# Side-chain replacements in a nanobody designed against a bacterial cupin

Target, a bacterial cupin: MLGHNMESRLSYLEMEAGAEIPLHHHPHEQGGILLSGRMELTIGDETRVVEPGALYLIPPNVPHRAVAVGGPAVVLDVFSPVREDYAAMTNRYIPSQQ

Starting nanobody binder, numbered sequentially along the chain: QVQLQESGGGTVQPGGSLKLSCSAAPESSISKYFMGWFRQAPGQEREFVAGIDSSGDRTYYADSVKGRFTISRDNAMNAVYLQMNSVKAEDTAVYYCAAIDLSNVTIFGRADFYWGQGTQVTVSS

Modelled complex:
Amino acid sequence: MLGHNMESRLSYLEMEAGAEIPLHHHPHEQGGILLSGRMELTIGDETRVVEPGALYLIPPNVPHRAVAVGGPAVVLDVFSPVREDYAAMTNRYIPSQQ
Amino acid sequence: QVQLQESGGGTVQPGGSLKLSCSAAPESSISKYFMGWFRQAPGQEREFVAGIDSSGDRTYYADSVKGRFTISRDNAMNAVYLQMNSVKAEDTAVYYCAAIDLSNVTIFGRADFYWGQGTQVTVSS
Repeated sequence: MLGHNMESRLSYLEMEAGAEIPLHHHPHEQGGILLSGRMELTIGDETRVVEPGALYLIPPNVPHRAVAVGGPAVVLDVFSPVREDYAAMTNRYIPSQQ
Repeated sequence: QVQLQESGGGTVQPGGSLKLSCSAAPESSISKYFMGWFRQAPGQEREFVAGIDSSGDRTYYADSVKGRFTISRDNAMNAVYLQMNSVKAEDTAVYYCAAIDLSNVTIFGRADFYWGQGTQVTVSS
């Protein structure tokens, strides 16, 4: 019972202006928070420019991409759990491809 | 909602040590929050320094401070700490404590931050 949720983290990431994390996906859920700068963030088929305080969730196996815009950006991954219940909900969460 | 107060700032020589404290009033428990230390030097944007999850099990550090700074928390004392060792001139800044509410996570969400007033750390050669 104790310690059953052993989560890994990606860590603090500094992105130079214009740096890109190319479109990709992975089986684990990824949570993150933008701590400084601005970032063009794509999750699934939605893209937004986000500012510090953005608290985003990338569901398992959802394609995502990020670009530091207008200057450097700093990101912290504060959640990287595998959530079986949340993964099942993610299949219902996939936005329209239209 | 959460009012935070930092203390422990001051002047320290390069290579020295300093411990910062951040506490909240008893009626404003910090036990549910991700707690962070941020810093801001003149003319710079506020930058993340260190963070610790609500249970204290996971800690996060900016690359510039990893191995030199240690974040900890004491939920019974309603406090979070930053032990600063091997300080450098570039550590000179106003240090801010933040309680961060991560409970409302959505695909494109925003965190609520509750900031302290800041405490000055000056690394003087």

All structures and binding effects described here were predicted computationally, and none was measured.

## CDR3 and the neighbouring target strands

Round 1 changed binder phenylalanine 108 to asparagine in CDR3, where the ring had rested against target Leu41, Ile43, Glu46, Arg48 and Val50. With this replacement, the binder was predicted to bind far more loosely, so the starting design remained the parent, the best design so far. No reliable pose emerged, but a small polar amide probably could not cover this largely nonpolar patch.

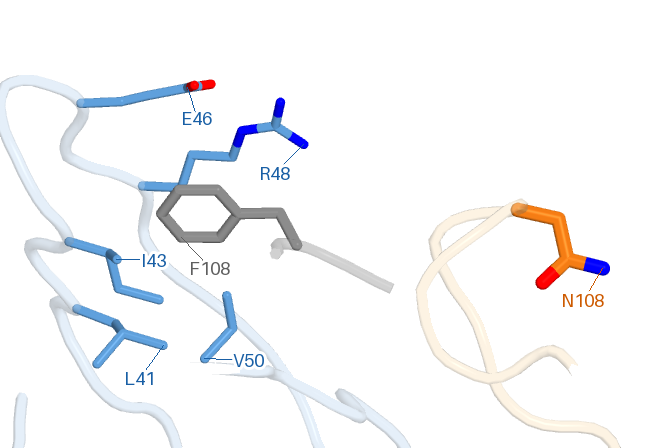
Phenylalanine 108 to asparagine, overlaid on the parent's pose, with the old side chain gray, the new one orange and target Leu41, Ile43, Glu46, Arg48 and Val50 blue. Throughout, dashed lines are the polar contacts of just the one model drawn; the text follows the consensus of the predictions, so the two can differ.

Round 2 changed binder isoleucine 107 to leucine. This CDR3 residue had touched target Ile43, Pro59 and Tyr93 and shared a backbone hydrogen bond with target Leu57. Modelling suggested much looser binding than the parent's, and the replacement was dropped. The variant could not be placed with confidence. Because the two residues are similar in size and hydrophobicity, the position of the branch likely mattered.

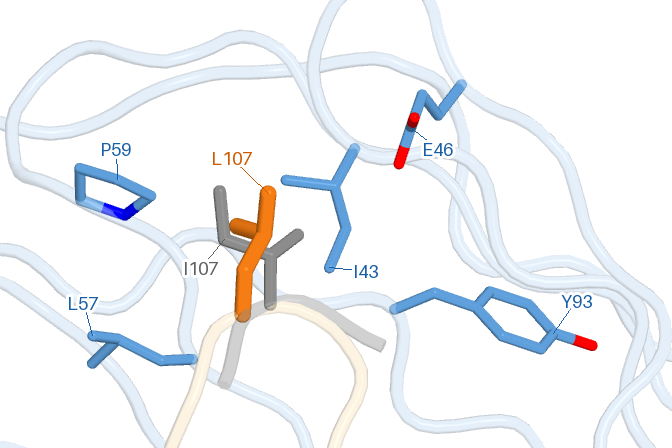
Isoleucine 107 to leucine, beside target Ile43, Leu57, Pro59 and Tyr93.

Round 3 changed binder isoleucine 107 to tyrosine, at the same contact with target Ile43, Pro59 and Tyr93. Predicted affinity fell sharply, and the parent was kept. The model gave no dependable contacts, although a long phenolic side chain may be too bulky for a site that accommodates isoleucine.

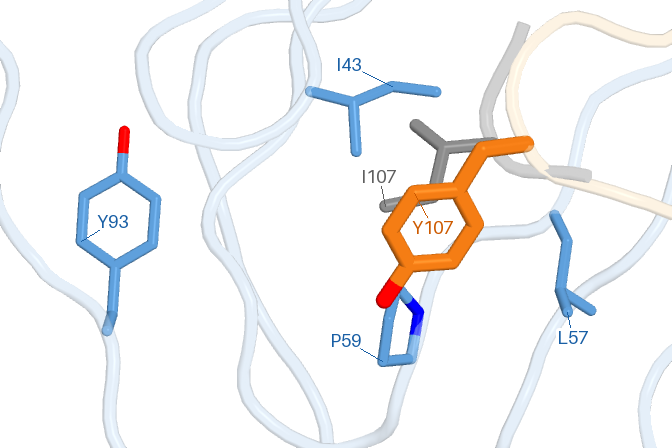
Isoleucine 107 to tyrosine, beside target Ile43, Leu57, Pro59 and Tyr93.

Round 4 changed binder threonine 106 to serine, at a CDR3 position whose backbone hydrogen-bonded to that of target Leu57. This variant was predicted to bind more tightly and became the parent. Ser106 made the same bond, so the contacts did not explain the gain. Removing the methyl group may have let the loop settle more easily.

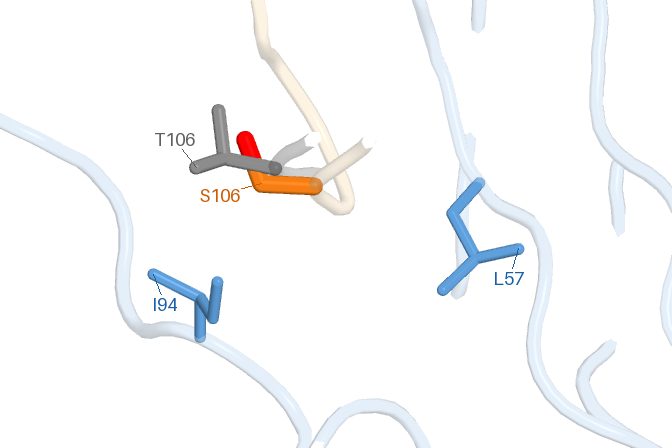
Threonine 106 to serine, with target Leu57 and Ile94.

Round 5 changed binder phenylalanine 108 to asparagine and alanine 111 to leucine, both in CDR3. Phe108 had covered the patch around target Ile43, while Ala111 had touched target Leu55 and bonded backbone to backbone with target Gly53. Modelling indicated greatly loosened binding, and the pair was discarded. No trustworthy pose was found. Asn108 alone had already been very costly, so the effect of Leu111 could not be judged.

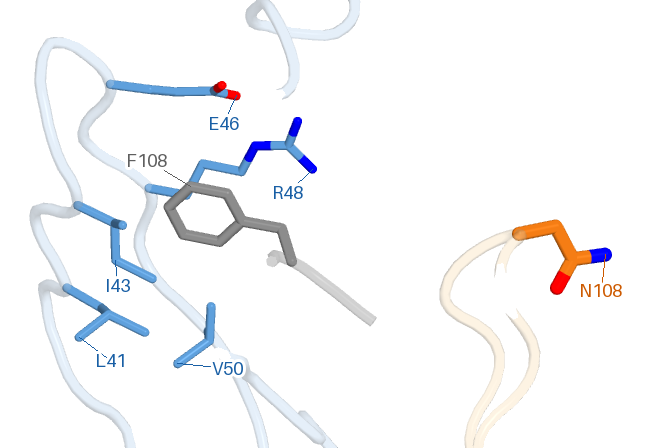
Phenylalanine 108 to asparagine, overlaid on the parent's pose, among target Leu41, Ile43, Glu46, Arg48 and Val50.

## Side-chain contacts of CDR2 and CDR3

Round 6 changed binder arginine 58 to tryptophan in CDR2 and phenylalanine 113 to tyrosine in CDR3. Arg58 had lain against target Leu10, and Phe113 against target Ile33 and Gly53. Predicted affinity climbed, and both replacements were carried forward. Each new residue kept its predecessor's partners. An indole may suit a leucine neighbour better than a charged side chain does, and tyrosine preserves an aromatic ring, but neither replacement could be credited separately.

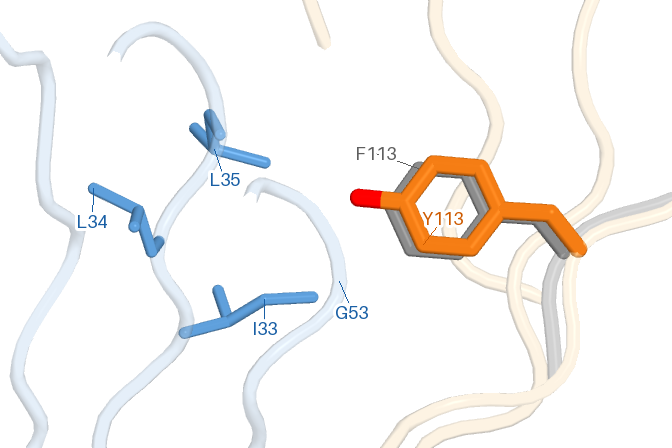
Phenylalanine 113 to tyrosine, near target Ile33, Leu34, Leu35 and Gly53.

Round 7 changed binder phenylalanine 108 to histidine and arginine 110 to lysine. Within CDR3, Phe108 had occupied the patch around target Ile43, whereas Arg110 had only grazed target Gly53, Ala54 and Leu55. The variant was expected to bind far more loosely, leaving the parent in place. Its pose was uncertain. The smaller, more polar histidine ring plausibly covered the patch poorly, although Lys110 may also have contributed.

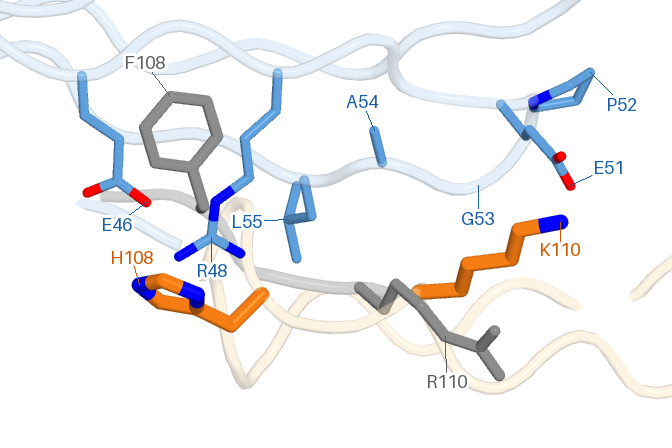
Phenylalanine 108 to histidine and arginine 110 to lysine, overlaid on the parent's pose, near target Glu46, Arg48, Gly53, Ala54 and Leu55.

Round 8 changed binder isoleucine 100 to arginine and leucine 102 to methionine in CDR3. Both original residues had brushed target Ile33, and Leu102 had also lightly touched target Leu55. Modelling suggested much weaker binding, and neither replacement was retained. No credible arrangement of the complex resulted. A charge beside nonpolar target residues, or a disturbed loop shape, could have been responsible.

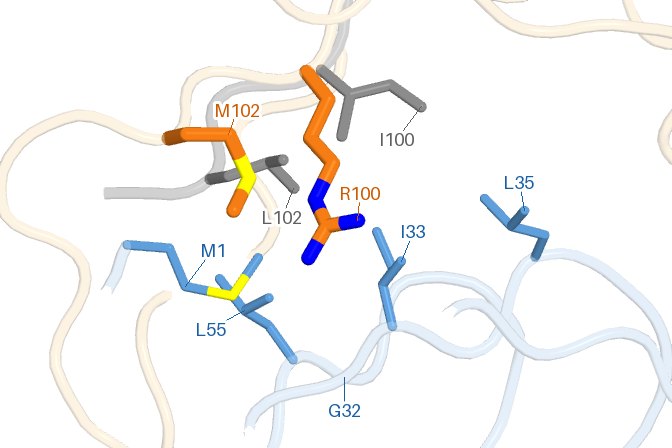
Isoleucine 100 to arginine and leucine 102 to methionine, overlaid on the parent's pose, near target Ile33, Leu35 and Leu55.

Round 9 changed binder phenylalanine 108 to tryptophan, where the ring had met target Leu41, Ile43, Glu46, Arg48 and Val50. Computed affinity rose, and the variant became the parent. Trp108 kept all these partners and added a hydrogen bond to target Glu46. That bond was absent from later models, so broader aromatic coverage of the patch was perhaps the likelier explanation.

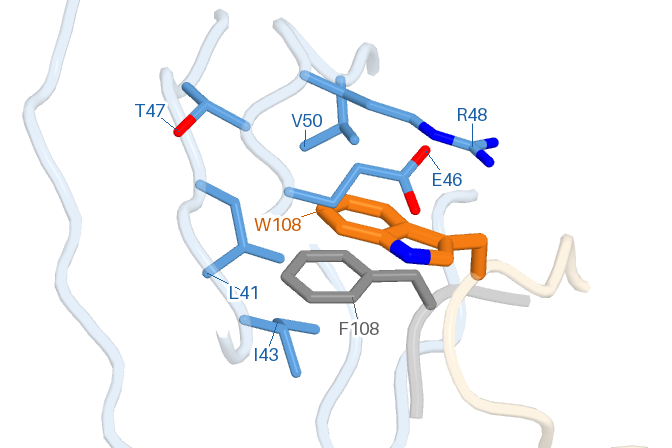
Phenylalanine 108 to tryptophan, among target Leu41, Ile43, Glu46, Arg48 and Val50.

Round 10 changed binder tryptophan 58 to asparagine in CDR2 and valine 105 to isoleucine in CDR3. Trp58 had contacted target Leu10, and Val105 target Leu55 and Leu57. This binder was predicted to hold the target more tightly, and both replacements were kept. Asn58 had no persistent target contact, while Ile105 retained both leucines and also reached target Gly31 and Tyr56. The extra carbon may have filled spare room, although its effect was not isolated.

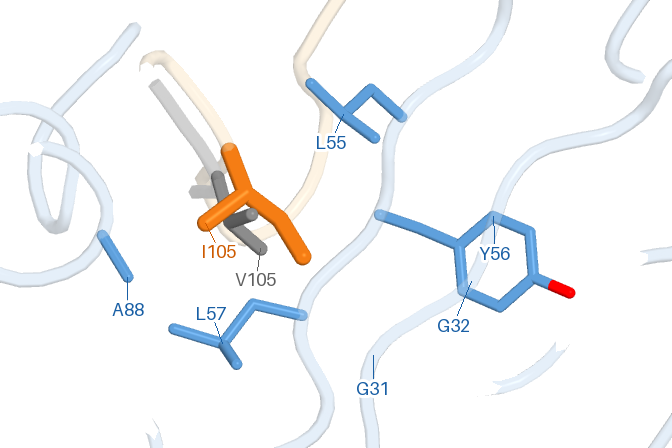
Valine 105 to isoleucine, with the earlier binder overlaid on the new pose, beside target Gly31, Leu55, Tyr56 and Leu57.

## Surfaces around target Gly53 and Tyr12

Round 11 changed binder alanine 111 to arginine, at the CDR3 position that touched target Leu55 and bonded to the backbone of target Gly53. The modelled complex suggested far looser binding, and the parent stood. Arg111 preserved both interactions, but binder Ile105 lost contact with target Gly31. The larger side chain may have displaced the loop.

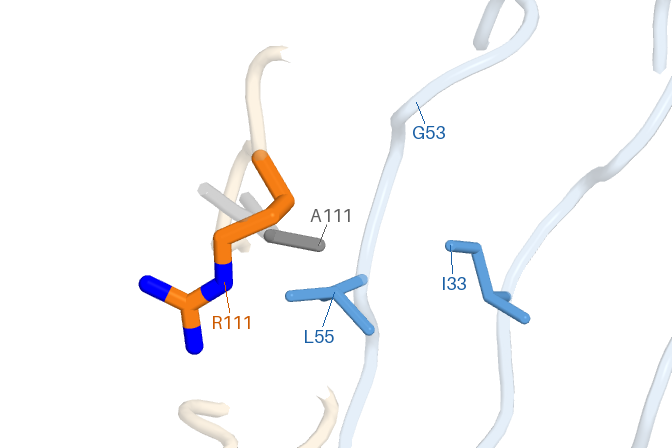
Alanine 111 to arginine, with target Ile33, Gly53 and Leu55.

Round 12 changed binder tyrosine 60 to aspartate in CDR2, where the ring had spanned target Leu10, Tyr12 and Leu76. Predicted affinity dropped steeply, and Tyr60 was retained. Asp60 still touched target Leu10 and Tyr12 and hydrogen-bonded to the latter's backbone, but it no longer reached target Leu76. In the binder framework, Phe48 and Tyr61 lost backbone hydrogen bonds to target Ser36 and Tyr12, respectively, and Asp63 left target Glu14. Binder Leu102 and Ile105 gained contacts with target Val78 and Phe79, respectively. Exchanging the ring for a short, charged group probably shifted how the nanobody sat.

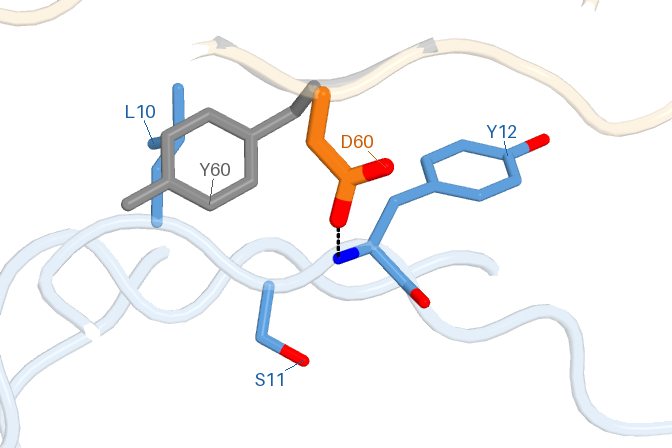
Tyrosine 60 to aspartate, with the parent overlaid on the new pose, beside target Leu10, Ser11 and Tyr12.

Round 13 changed binder alanine 111 to valine, again at the contact with target Gly53 and Leu55. The variant was predicted to bind much more loosely and was set aside. Val111 kept the backbone bond and pressed against both residues, but binder Ile105 lost target Gly31 and Tyr56. Even modest added bulk here appeared to disturb packing elsewhere in CDR3.

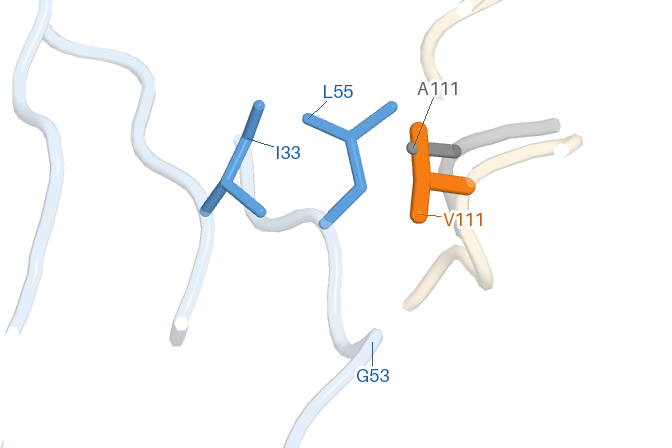
Alanine 111 to valine, with target Ile33, Gly53 and Leu55.

## CDR3 around target Leu57

Round 14 changed binder serine 106 to aspartate and tyrosine 113 to histidine. Ser106 had bonded to the backbone of target Leu57, and Tyr113 had rested on target Ile33 and Gly53. The model suggested looser binding, so the parent was kept. Asp106 maintained the backbone bond, whereas His113 only skimmed its partners. Reduced ring packing was a plausible cause, although a cost from the new charge could not be excluded.

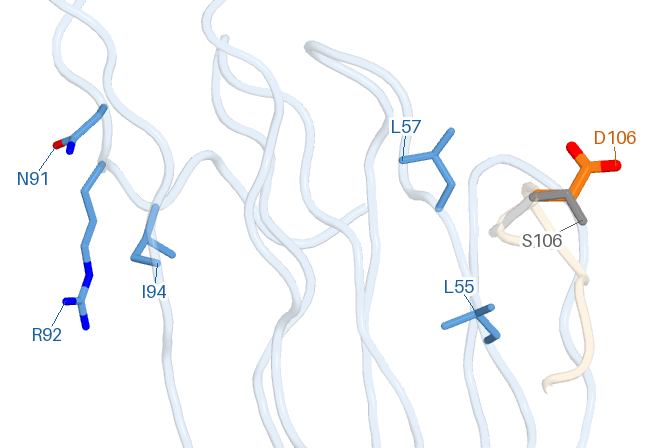
Serine 106 to aspartate, near target Leu55, Leu57, Asn91, Arg92 and Ile94.

Round 15 changed binder tryptophan 108 to isoleucine, where the indole had covered target Leu41, Ile43, Glu46, Arg48 and Val50. Computed affinity fell greatly, and Trp108 stayed. The complex could not be modelled reliably. Together with the earlier replacements here, this implied that hydrophobicity alone was insufficient and that the patch favoured a broad aromatic face.

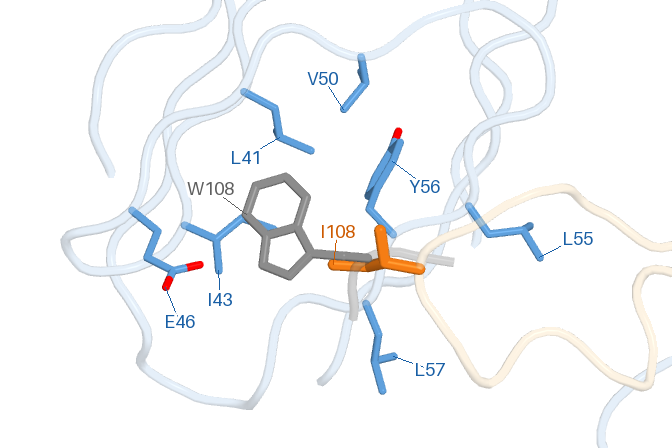
Tryptophan 108 to isoleucine, among target Leu41, Ile43, Glu46 and Val50.

Round 16 changed binder asparagine 104 to aspartate and isoleucine 107 to threonine. Asn104 had made only glancing contact with target Leu55, while Ile107 had met target Ile43 and Pro59 and bonded to the backbone of target Leu57. This binder was predicted to bind far more loosely and was not adopted. Asp104 remained peripheral. Thr107 kept target Ile43 and a hydrogen bond to the Leu57 backbone, but lost Pro59. Binder Tyr61 also lost its bond to target Tyr12, and binder Ile105 parted from target Gly31 and Tyr56. Threonine branches like isoleucine but may be too small and polar here, though Asp104 could have shared responsibility.

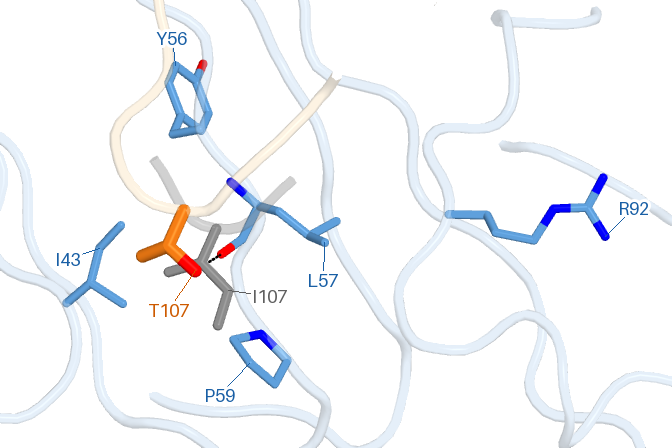
Isoleucine 107 to threonine, beside target Ile43, Tyr56, Leu57, Pro59 and Arg92.

## The whole interface

The best design was the one produced in round 10, which was predicted to bind far better than the start and had a confidently modelled interface. Its net replacements were arginine 58 to asparagine, valine 105 to isoleucine, threonine 106 to serine, phenylalanine 108 to tryptophan and phenylalanine 113 to tyrosine.

Final sequence: QVQLQESGGGTVQPGGSLKLSCSAAPESSISKYFMGWFRQAPGQEREFVAGIDSSGDNTYYADSVKGRFTISRDNAMNAVYLQMNSVKAEDTAVYYCAAIDLSNISIWGRADYYWGQGTQVTVSS

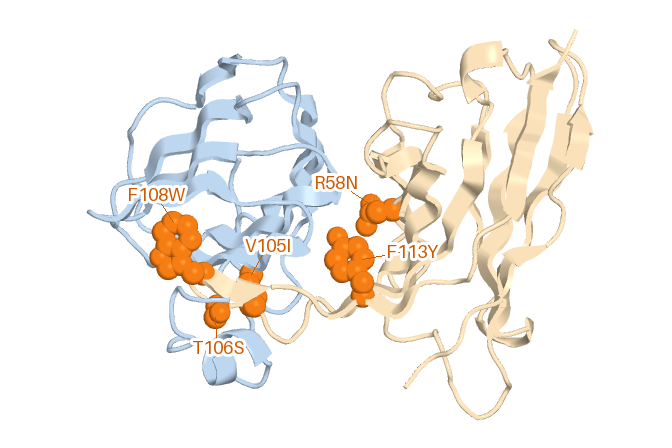
The final complex, with the target pale blue, the binder pale orange and side chains that differ from the start shown as orange spheres.

Against this target, the predictions favoured a CDR3 whose backbone paired with target Gly53, Leu55 and Leu57 and whose side chains closely fitted the nonpolar surface alongside. Binder position 108 called for a large, hydrophobic aromatic ring, with tryptophan ahead of phenylalanine. Isoleucine fared best at 107, alanine at 111 and serine at 106. Isoleucine at 105 and tyrosine at 113 were also favoured, although each arrived with another replacement. In CDR2, the models preferred the ring of Tyr60 over target Leu10, Tyr12 and Leu76, whereas binder position 58 needed no steady contact. Binder Phe34, Phe38 and Phe48 supplied further packing but were not varied.

The predictions disfavoured smaller polar or aliphatic residues at binder position 108, a different shape at 107, added bulk at 111 and aspartate at 60. They also argued against assuming that light contact makes a residue free to change, since replacing binder Ile100 and Leu102 together carried a large predicted cost.